Student: What surface does the binder cover on this target, a transcription elongation factor from unclassified Desulfurococcales?

Target: MGRRRKKRKLIARRPKKTIPNVFQCPNCGKIAVTVELDKPVNGIKHAVIKCGNCGLYAEMNVPELFHNVDVYGRFLDGFYSGTLEYKFLAASEEEKAEESA

Starting minibinder, 76 residues: PSRADYIDMLRDVRAETDMEAKRIAVDQVIDMLREAESEEEFLMDLEDLVEQLIRIFKGNPVAQAKLYVILRMAQS

Here is the predicted structure of the unmutated complex.
Amino acid sequence: MGRRRKKRKLIARRPKKTIPNVFQCPNCGKIAVTVELDKPVNGIKHAVIKCGNCGLYAEMNVPELFHNVDVYGRFLDGFYSGTLEYKFLAASEEEKAEESA
Amino acid sequence: PSRADYIDMLRDVRAETDMEAKRIAVDQVIDMLREAESEEEFLMDLEDLVEQLIRIFKGNPVAQAKLYVILRMAQS
């Protein structure tokens, strides 16, 4: 009795909204920092933080529960406190020295 | 709840953290929700974005509880 069950509406194939995972760079100010997280190993994930504009590059290990936003927050703390080791990746090889003067 | 009511609830979540990166994530969610063209689109977007905020606020049980309330209201 009364077992007519309305199925939930078919969800259209719309793009799922996602929170942006590109962040402002503390060095150059552009919205170009991405965070890449590896699969966890023993509860730890390896994170790579890169700025696509100025080439800022850092790595850190974070707990498995860390989201990209958490990694970015820790990266900012380390960057401004001076405790984070980071470097700058070269953008191109074309600026190599030339012998023509 | 109206669109404004949901946005106010998200502001309450924002107040549960003093991590700037998480505050920015909530602000981005609010901005994206304001772009919705209909109530149905708003609620679908809200559900998608709140699920992501719940993961971002792991370790903050007060913020997560507020987010779960929002999620249930959006799904009802």

Tutor: It covers a lysine-rich loop running from the target's Arg14 to Pro20, and a patch from Leu65 to Tyr72 that leads into a helix. The binder meets them mainly with its second and third helices. Nothing here is measured: structures and effects on binding are all model predictions. Each step edits the parent, the best binder so far.

Student: Does changing lysine 22 to tyrosine, in helix 2, damage predicted binding?

Tutor: It does; binding suffers. The lysine packs against the target's Val69 and forms a salt bridge with Asp70. Tyrosine cannot supply that charge, which may be why the variant has no reliable placement.

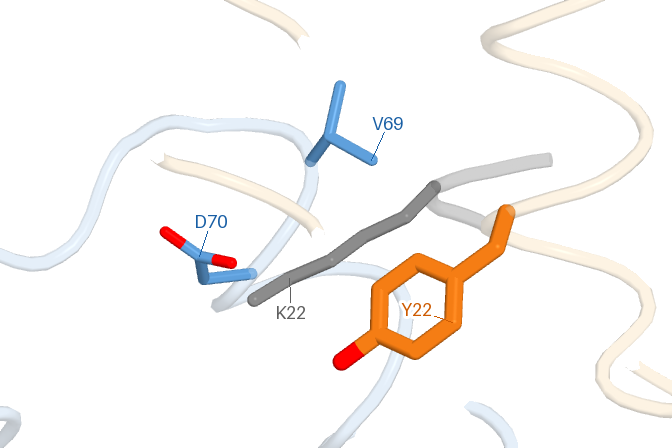
Lysine 22 to tyrosine near Val69 and Asp70, with the old side chain gray, the new one orange and target residues blue. These views use one predicted model apiece and draw its polar contacts as dashes; some don't hold up in repeat predictions, and the text doesn't count them.

Student: Would alanine 21 to glycine, next door, outcompete the parent?

Tutor: Yes, by a wide predicted margin, so it becomes the parent. Alanine rests on the target's Tyr72, while glycine only grazes Val69, Asp70 and Gly73. The binder shifts, bringing its Met19 against the target's Phe66 and Asp70, and its Lys22 against Asp70. Removing the methyl group seems to let the helix seat better.

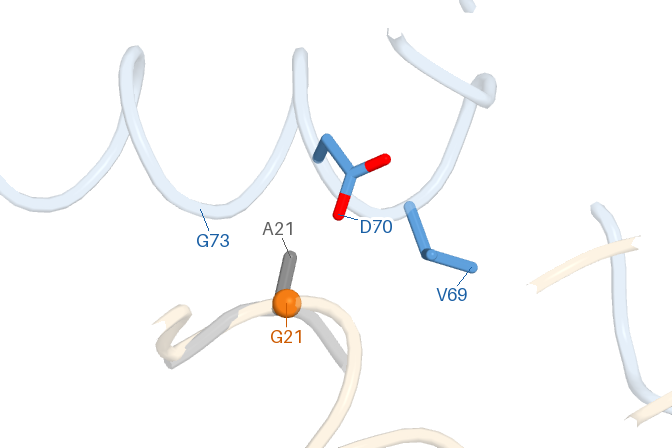
Alanine 21 to glycine near Val69, Asp70 and Gly73, with the old binder laid onto the new pose.

Student: Will serine 76 to tyrosine let the binder engage more strongly?

Tutor: No, less strongly, the prediction says. This terminal residue goes from brushing the target's Lys6 to brushing Arg3, which hardly explains the loss.

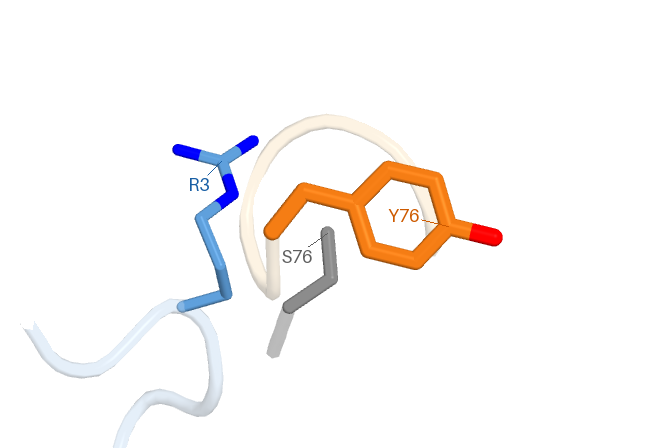
Serine 76 to tyrosine near the target's Arg3.

Student: What's the likely effect of aspartate 48 to asparagine, in helix 3?

Tutor: A predicted loss in binding. Asparagine still lies against the target's Lys16 and hydrogen-bonds to the Lys17 backbone, but no longer packs against Lys17. Despite new contacts elsewhere, a negative charge probably suits these lysines better.

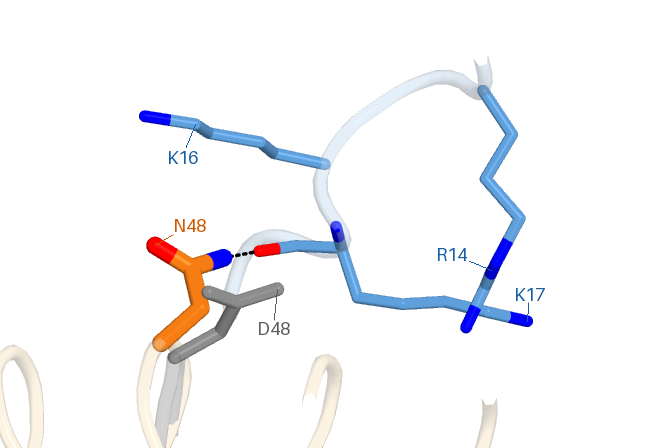
Aspartate 48 to asparagine near the target's Arg14, Lys16 and Lys17.

Student: Does glutamate 47 to arginine bind less well than the parent?

Tutor: Yes, less well in the model. Neither side chain makes a lasting target contact from this helix 3 position, so the cause is unclear.

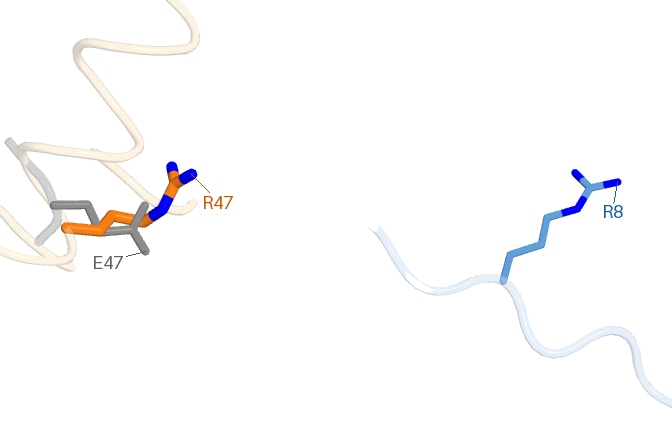
Glutamate 47 to arginine near the target's Arg8.

Student: Suppose someone changed lysine 22 to asparagine. Would that be an upgrade?

Tutor: No, a large predicted downgrade. Lysine's packing and salt bridge with the target's Asp70 give way to an uncertain pose. Two neutral replacements now lose, suggesting that the long, positive side chain anchors the binder.

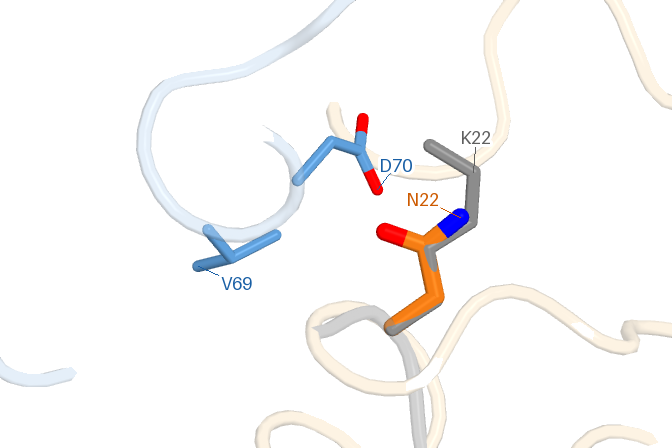
Lysine 22 to asparagine near Val69 and Asp70, with the variant laid onto the parent's pose.

Student: Does alanine 74 to proline damage binding?

Tutor: It does; predicted binding suffers. Neither residue holds a target contact. Proline lacks the backbone hydrogen that helices use for hydrogen bonding, so it may disturb the end of helix 4.

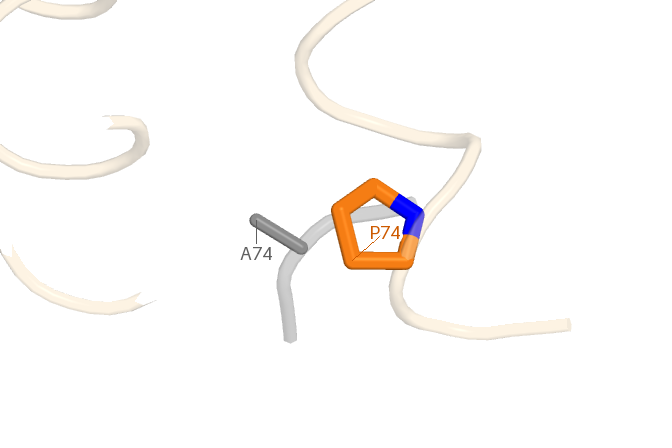
Alanine 74 to proline, with no target residue close enough to draw.

Student: Would glutamine 52 to tyrosine, in helix 3, outcompete the parent?

Tutor: No, it is expected to lose badly. Glutamine hydrogen-bonds to the target's backbone at Lys17 and Ile19, and packs against Thr18 and Ile19. Tyrosine keeps only the Ile19 packing, and the binder's Leu53 loses its hold there. An amide both donates and accepts hydrogen bonds, which presumably suits this exposed backbone.

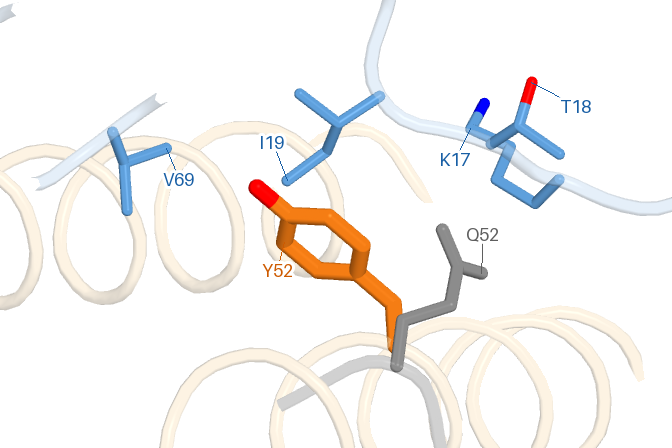
Glutamine 52 to tyrosine near the target's Lys17, Thr18, Ile19 and Val69.

Student: Will methionine 32 to arginine, in helix 2, strengthen engagement?

Tutor: No, it is predicted to weaken it. Both pack against the target's Lys17, but arginine brings a like charge close. Repulsion may outweigh its new hydrogen bond to the target's Thr18 backbone and a salt bridge from the binder's Glu35 to Lys17.

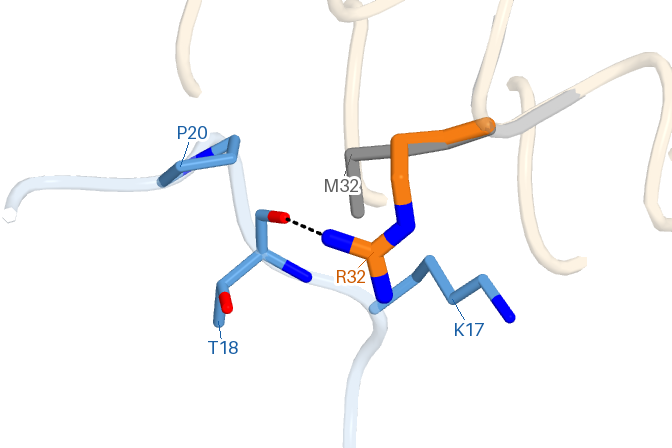
Methionine 32 to arginine near the target's Lys17, Thr18 and Pro20.

Student: What's the likely effect of glutamate 20 to histidine, in the same helix?

Tutor: A predicted gain, and it is carried forward. Glutamate has no stable contact, whereas histidine packs against the target's Gly73 and Leu76 and hydrogen-bonds to Asp77. Its ring offers a flat face and a hydrogen-bond donor, plausibly a better match for this acidic helix.

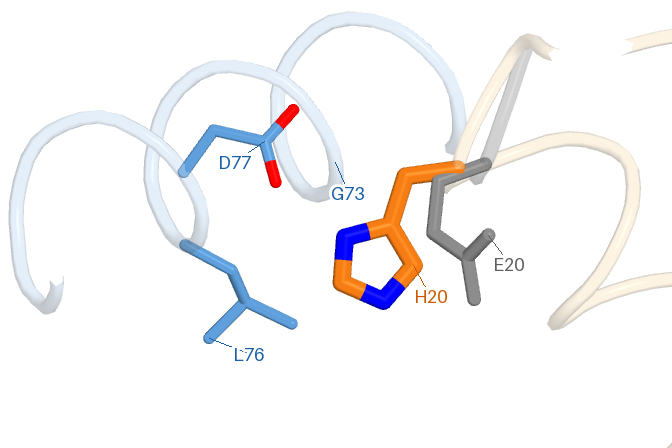
Glutamate 20 to histidine near the target's Gly73, Leu76 and Asp77.

Student: Does methionine 32 to glycine bind less well than this parent?

Tutor: No, about as well in the model, so the parent stays. Packing against the target's Lys17 dwindles to a graze, while the binder's Glu35 pairs with Lys17 and its Ile24 reaches Val69. Methionine looks dispensable, which fits charge being arginine's problem.

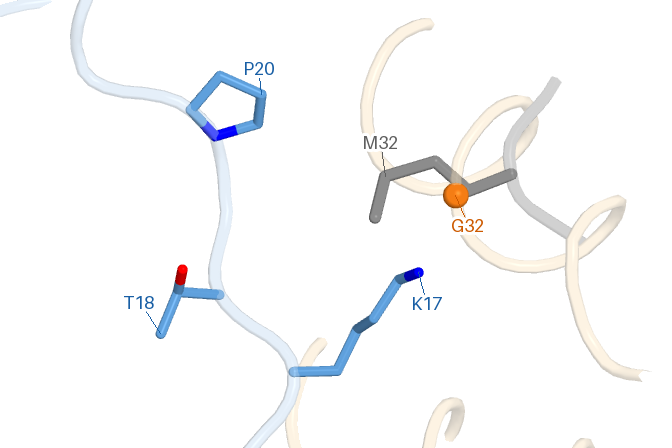
Methionine 32 to glycine near the target's Lys17, Thr18 and Pro20.

Student: Would arginine 55 to threonine be an upgrade?

Tutor: No, more of a wash for predicted binding. This helix 3 position has no persistent target contact with either residue.

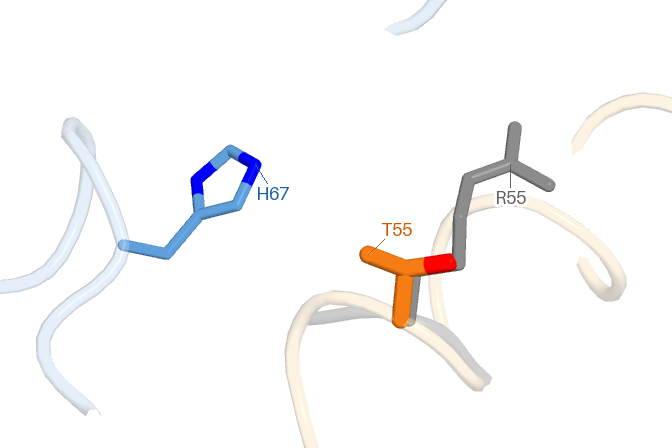
Arginine 55 to threonine near the target's His67.

Student: Does glutamate 51 to valine, one turn back, damage binding?

Tutor: It doesn't; modelled binding is stable. Valine gives up a salt bridge with the target's Lys16 and makes no steady contact instead. That pair apparently adds little, as is common for charges exposed to water.

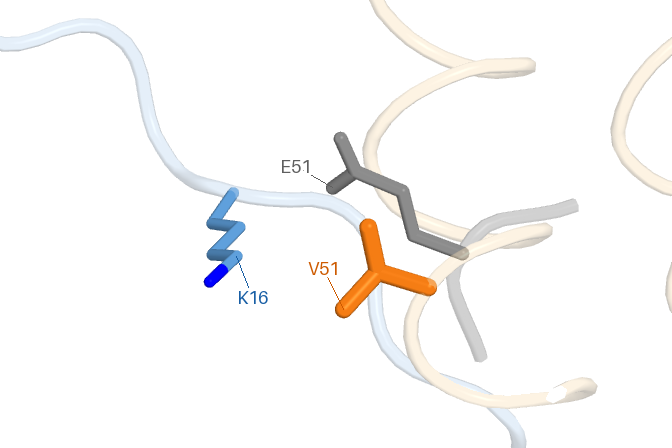
Glutamate 51 to valine near the target's Lys16.

Student: Would glutamate 47 to lysine outcompete the parent?

Tutor: Plausibly not; the predictions look evenly matched. Glutamate only skims the target's Lys6 and Lys9, and lysine holds no contact. Arginine lost here on an earlier parent, but positive charge alone seems an insufficient explanation.

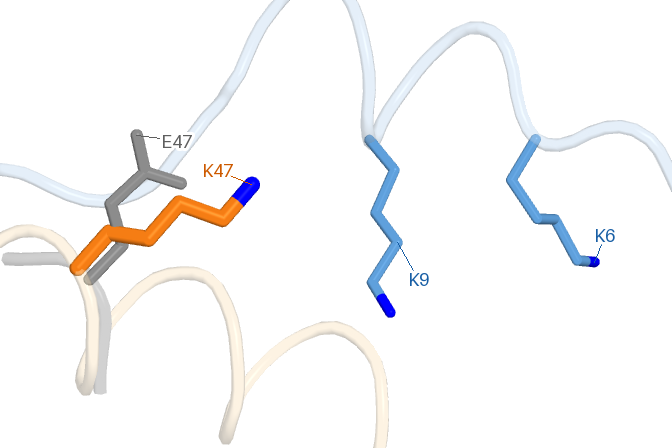
Glutamate 47 to lysine near the target's Lys6 and Lys9.

Student: Will glutamate 40 to aspartate make the binder engage more strongly?

Tutor: No, about as strongly, by prediction. The shorter side chain keeps the charge in helix 3, and neither settles against the target.

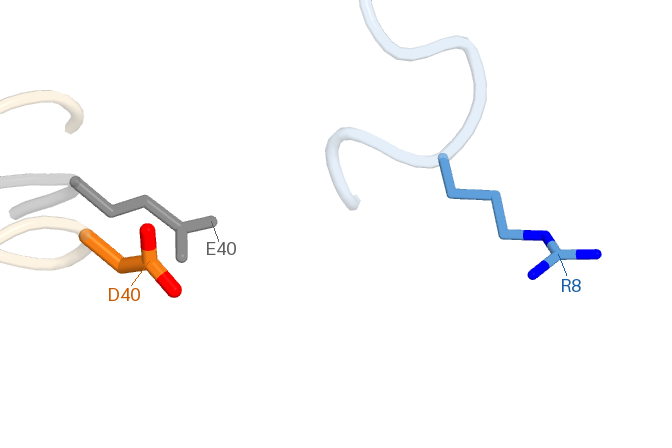
Glutamate 40 to aspartate near the target's Arg8.

Student: What's the likely effect of glycine 21 to alanine?

Tutor: A large predicted loss. Alanine presses on the target's Val69 and Tyr72, and the pose shifts. The binder's Met19 leaves Phe66, and its His20 leaves Gly73 and Leu76. As before, even a methyl group seems to prop the helices apart.

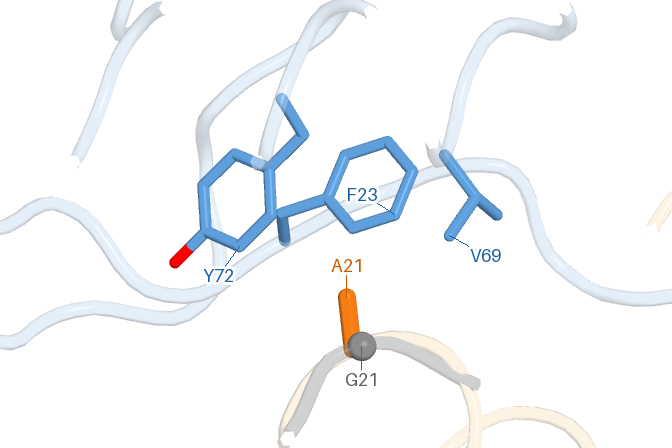
Glycine 21 to alanine near the target's Phe23, Val69 and Tyr72, with the old binder laid onto the new pose.

Student: Does isoleucine 24 to leucine, in helix 2, bind less well?

Tutor: No, about as well in the model. Both pack against the target's Tyr72. Some other contacts rearrange, but the ring seems to accept either hydrophobic shape.

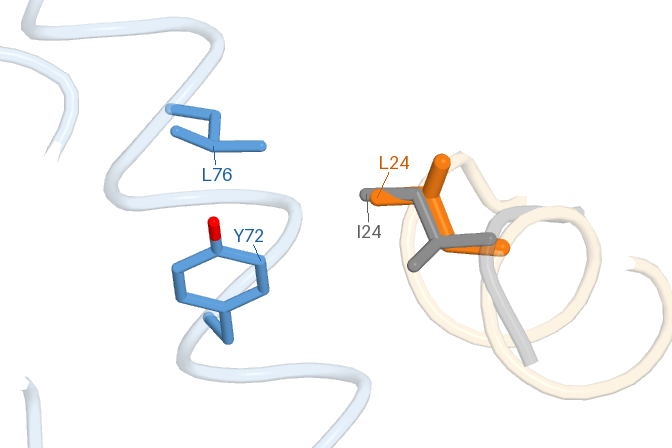
Isoleucine 24 to leucine near the target's Tyr72 and Leu76.

Student: Suppose it were isoleucine 24 to threonine. Would that be an upgrade?

Tutor: No, a steep predicted downgrade. The smaller, polar threonine loses the target's Tyr72. The binder's His20 also lets go of Leu76 and Asp77, and its Ala25 leaves Val69. Hydrophobic bulk here probably steadies the whole patch.

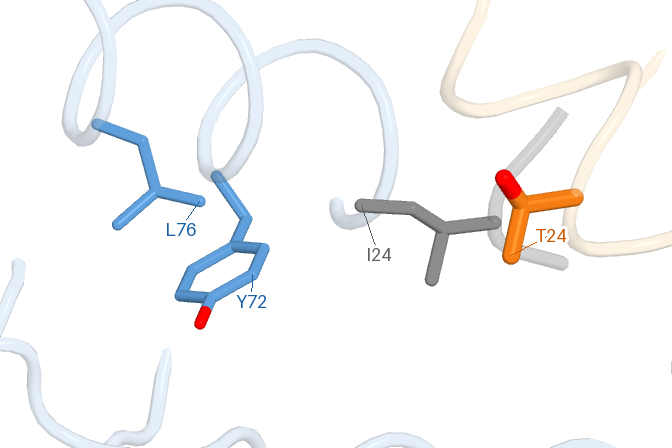
Isoleucine 24 to threonine near the target's Tyr72 and Leu76.

Student: Does glutamate 41 to threonine, in helix 3, damage binding?

Tutor: It doesn't; predicted binding holds steady. Either residue only brushes the target's Arg14, so there seems little to lose.

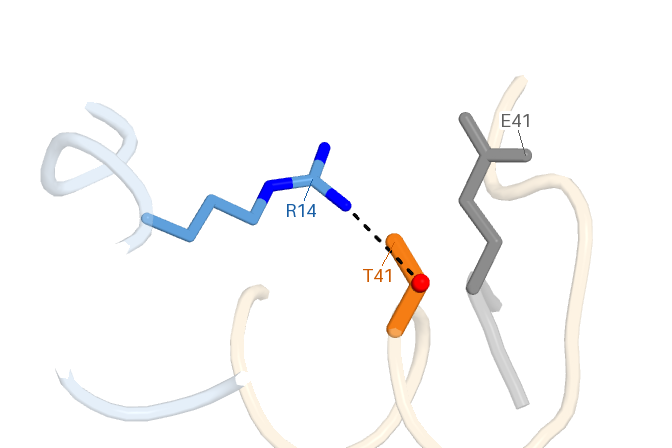
Glutamate 41 to threonine near the target's Arg14.

Student: Which design comes out best?

Tutor: The one combining alanine 21 to glycine with glutamate 20 to histidine. Its modelled interface is confident, and it is predicted to bind far better than the start.

Final sequence: PSRADYIDMLRDVRAETDMHGKRIAVDQVIDMLREAESEEEFLMDLEDLVEQLIRIFKGNPVAQAKLYVILRMAQS

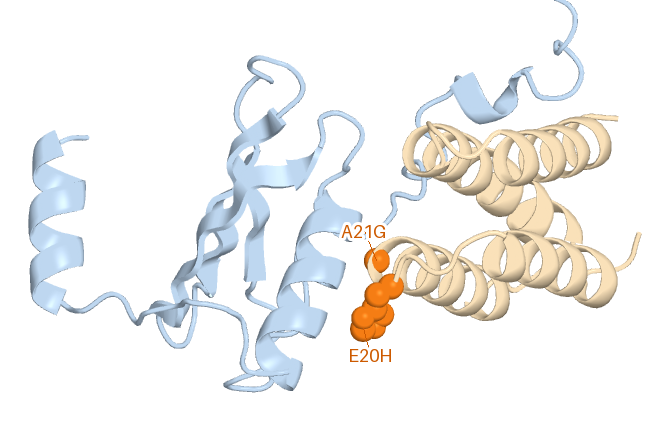
The whole final complex, with the target pale blue, the binder pale orange and side chains that differ from the start as orange spheres.

Student: So what does this target want from a binder?

Tutor: Against the target's helix, the predictions favor glycine at binder position 21 for close approach, histidine at 20 for Leu76 and Asp77, lysine at 22 for Asp70, and isoleucine or leucine at 24 for Tyr72.

Along the target's loop, they favor the binder's Gln52 for backbone hydrogen bonds and its acidic Asp48 beside Lys16 and Lys17. The binder's Val29, Leu49 and Leu53 also pack against Ile19, and its Asp45 pairs with Arg14, though no step tests them. Binder positions 40, 41, 51 and 55 tolerate the replacements tried.

The predictions argue against crowding position 21, removing the charge at 22 or 48, and making 24 small and polar. They also disfavor tyrosine at 52 or 76, arginine at 32 or 47, and proline at 74.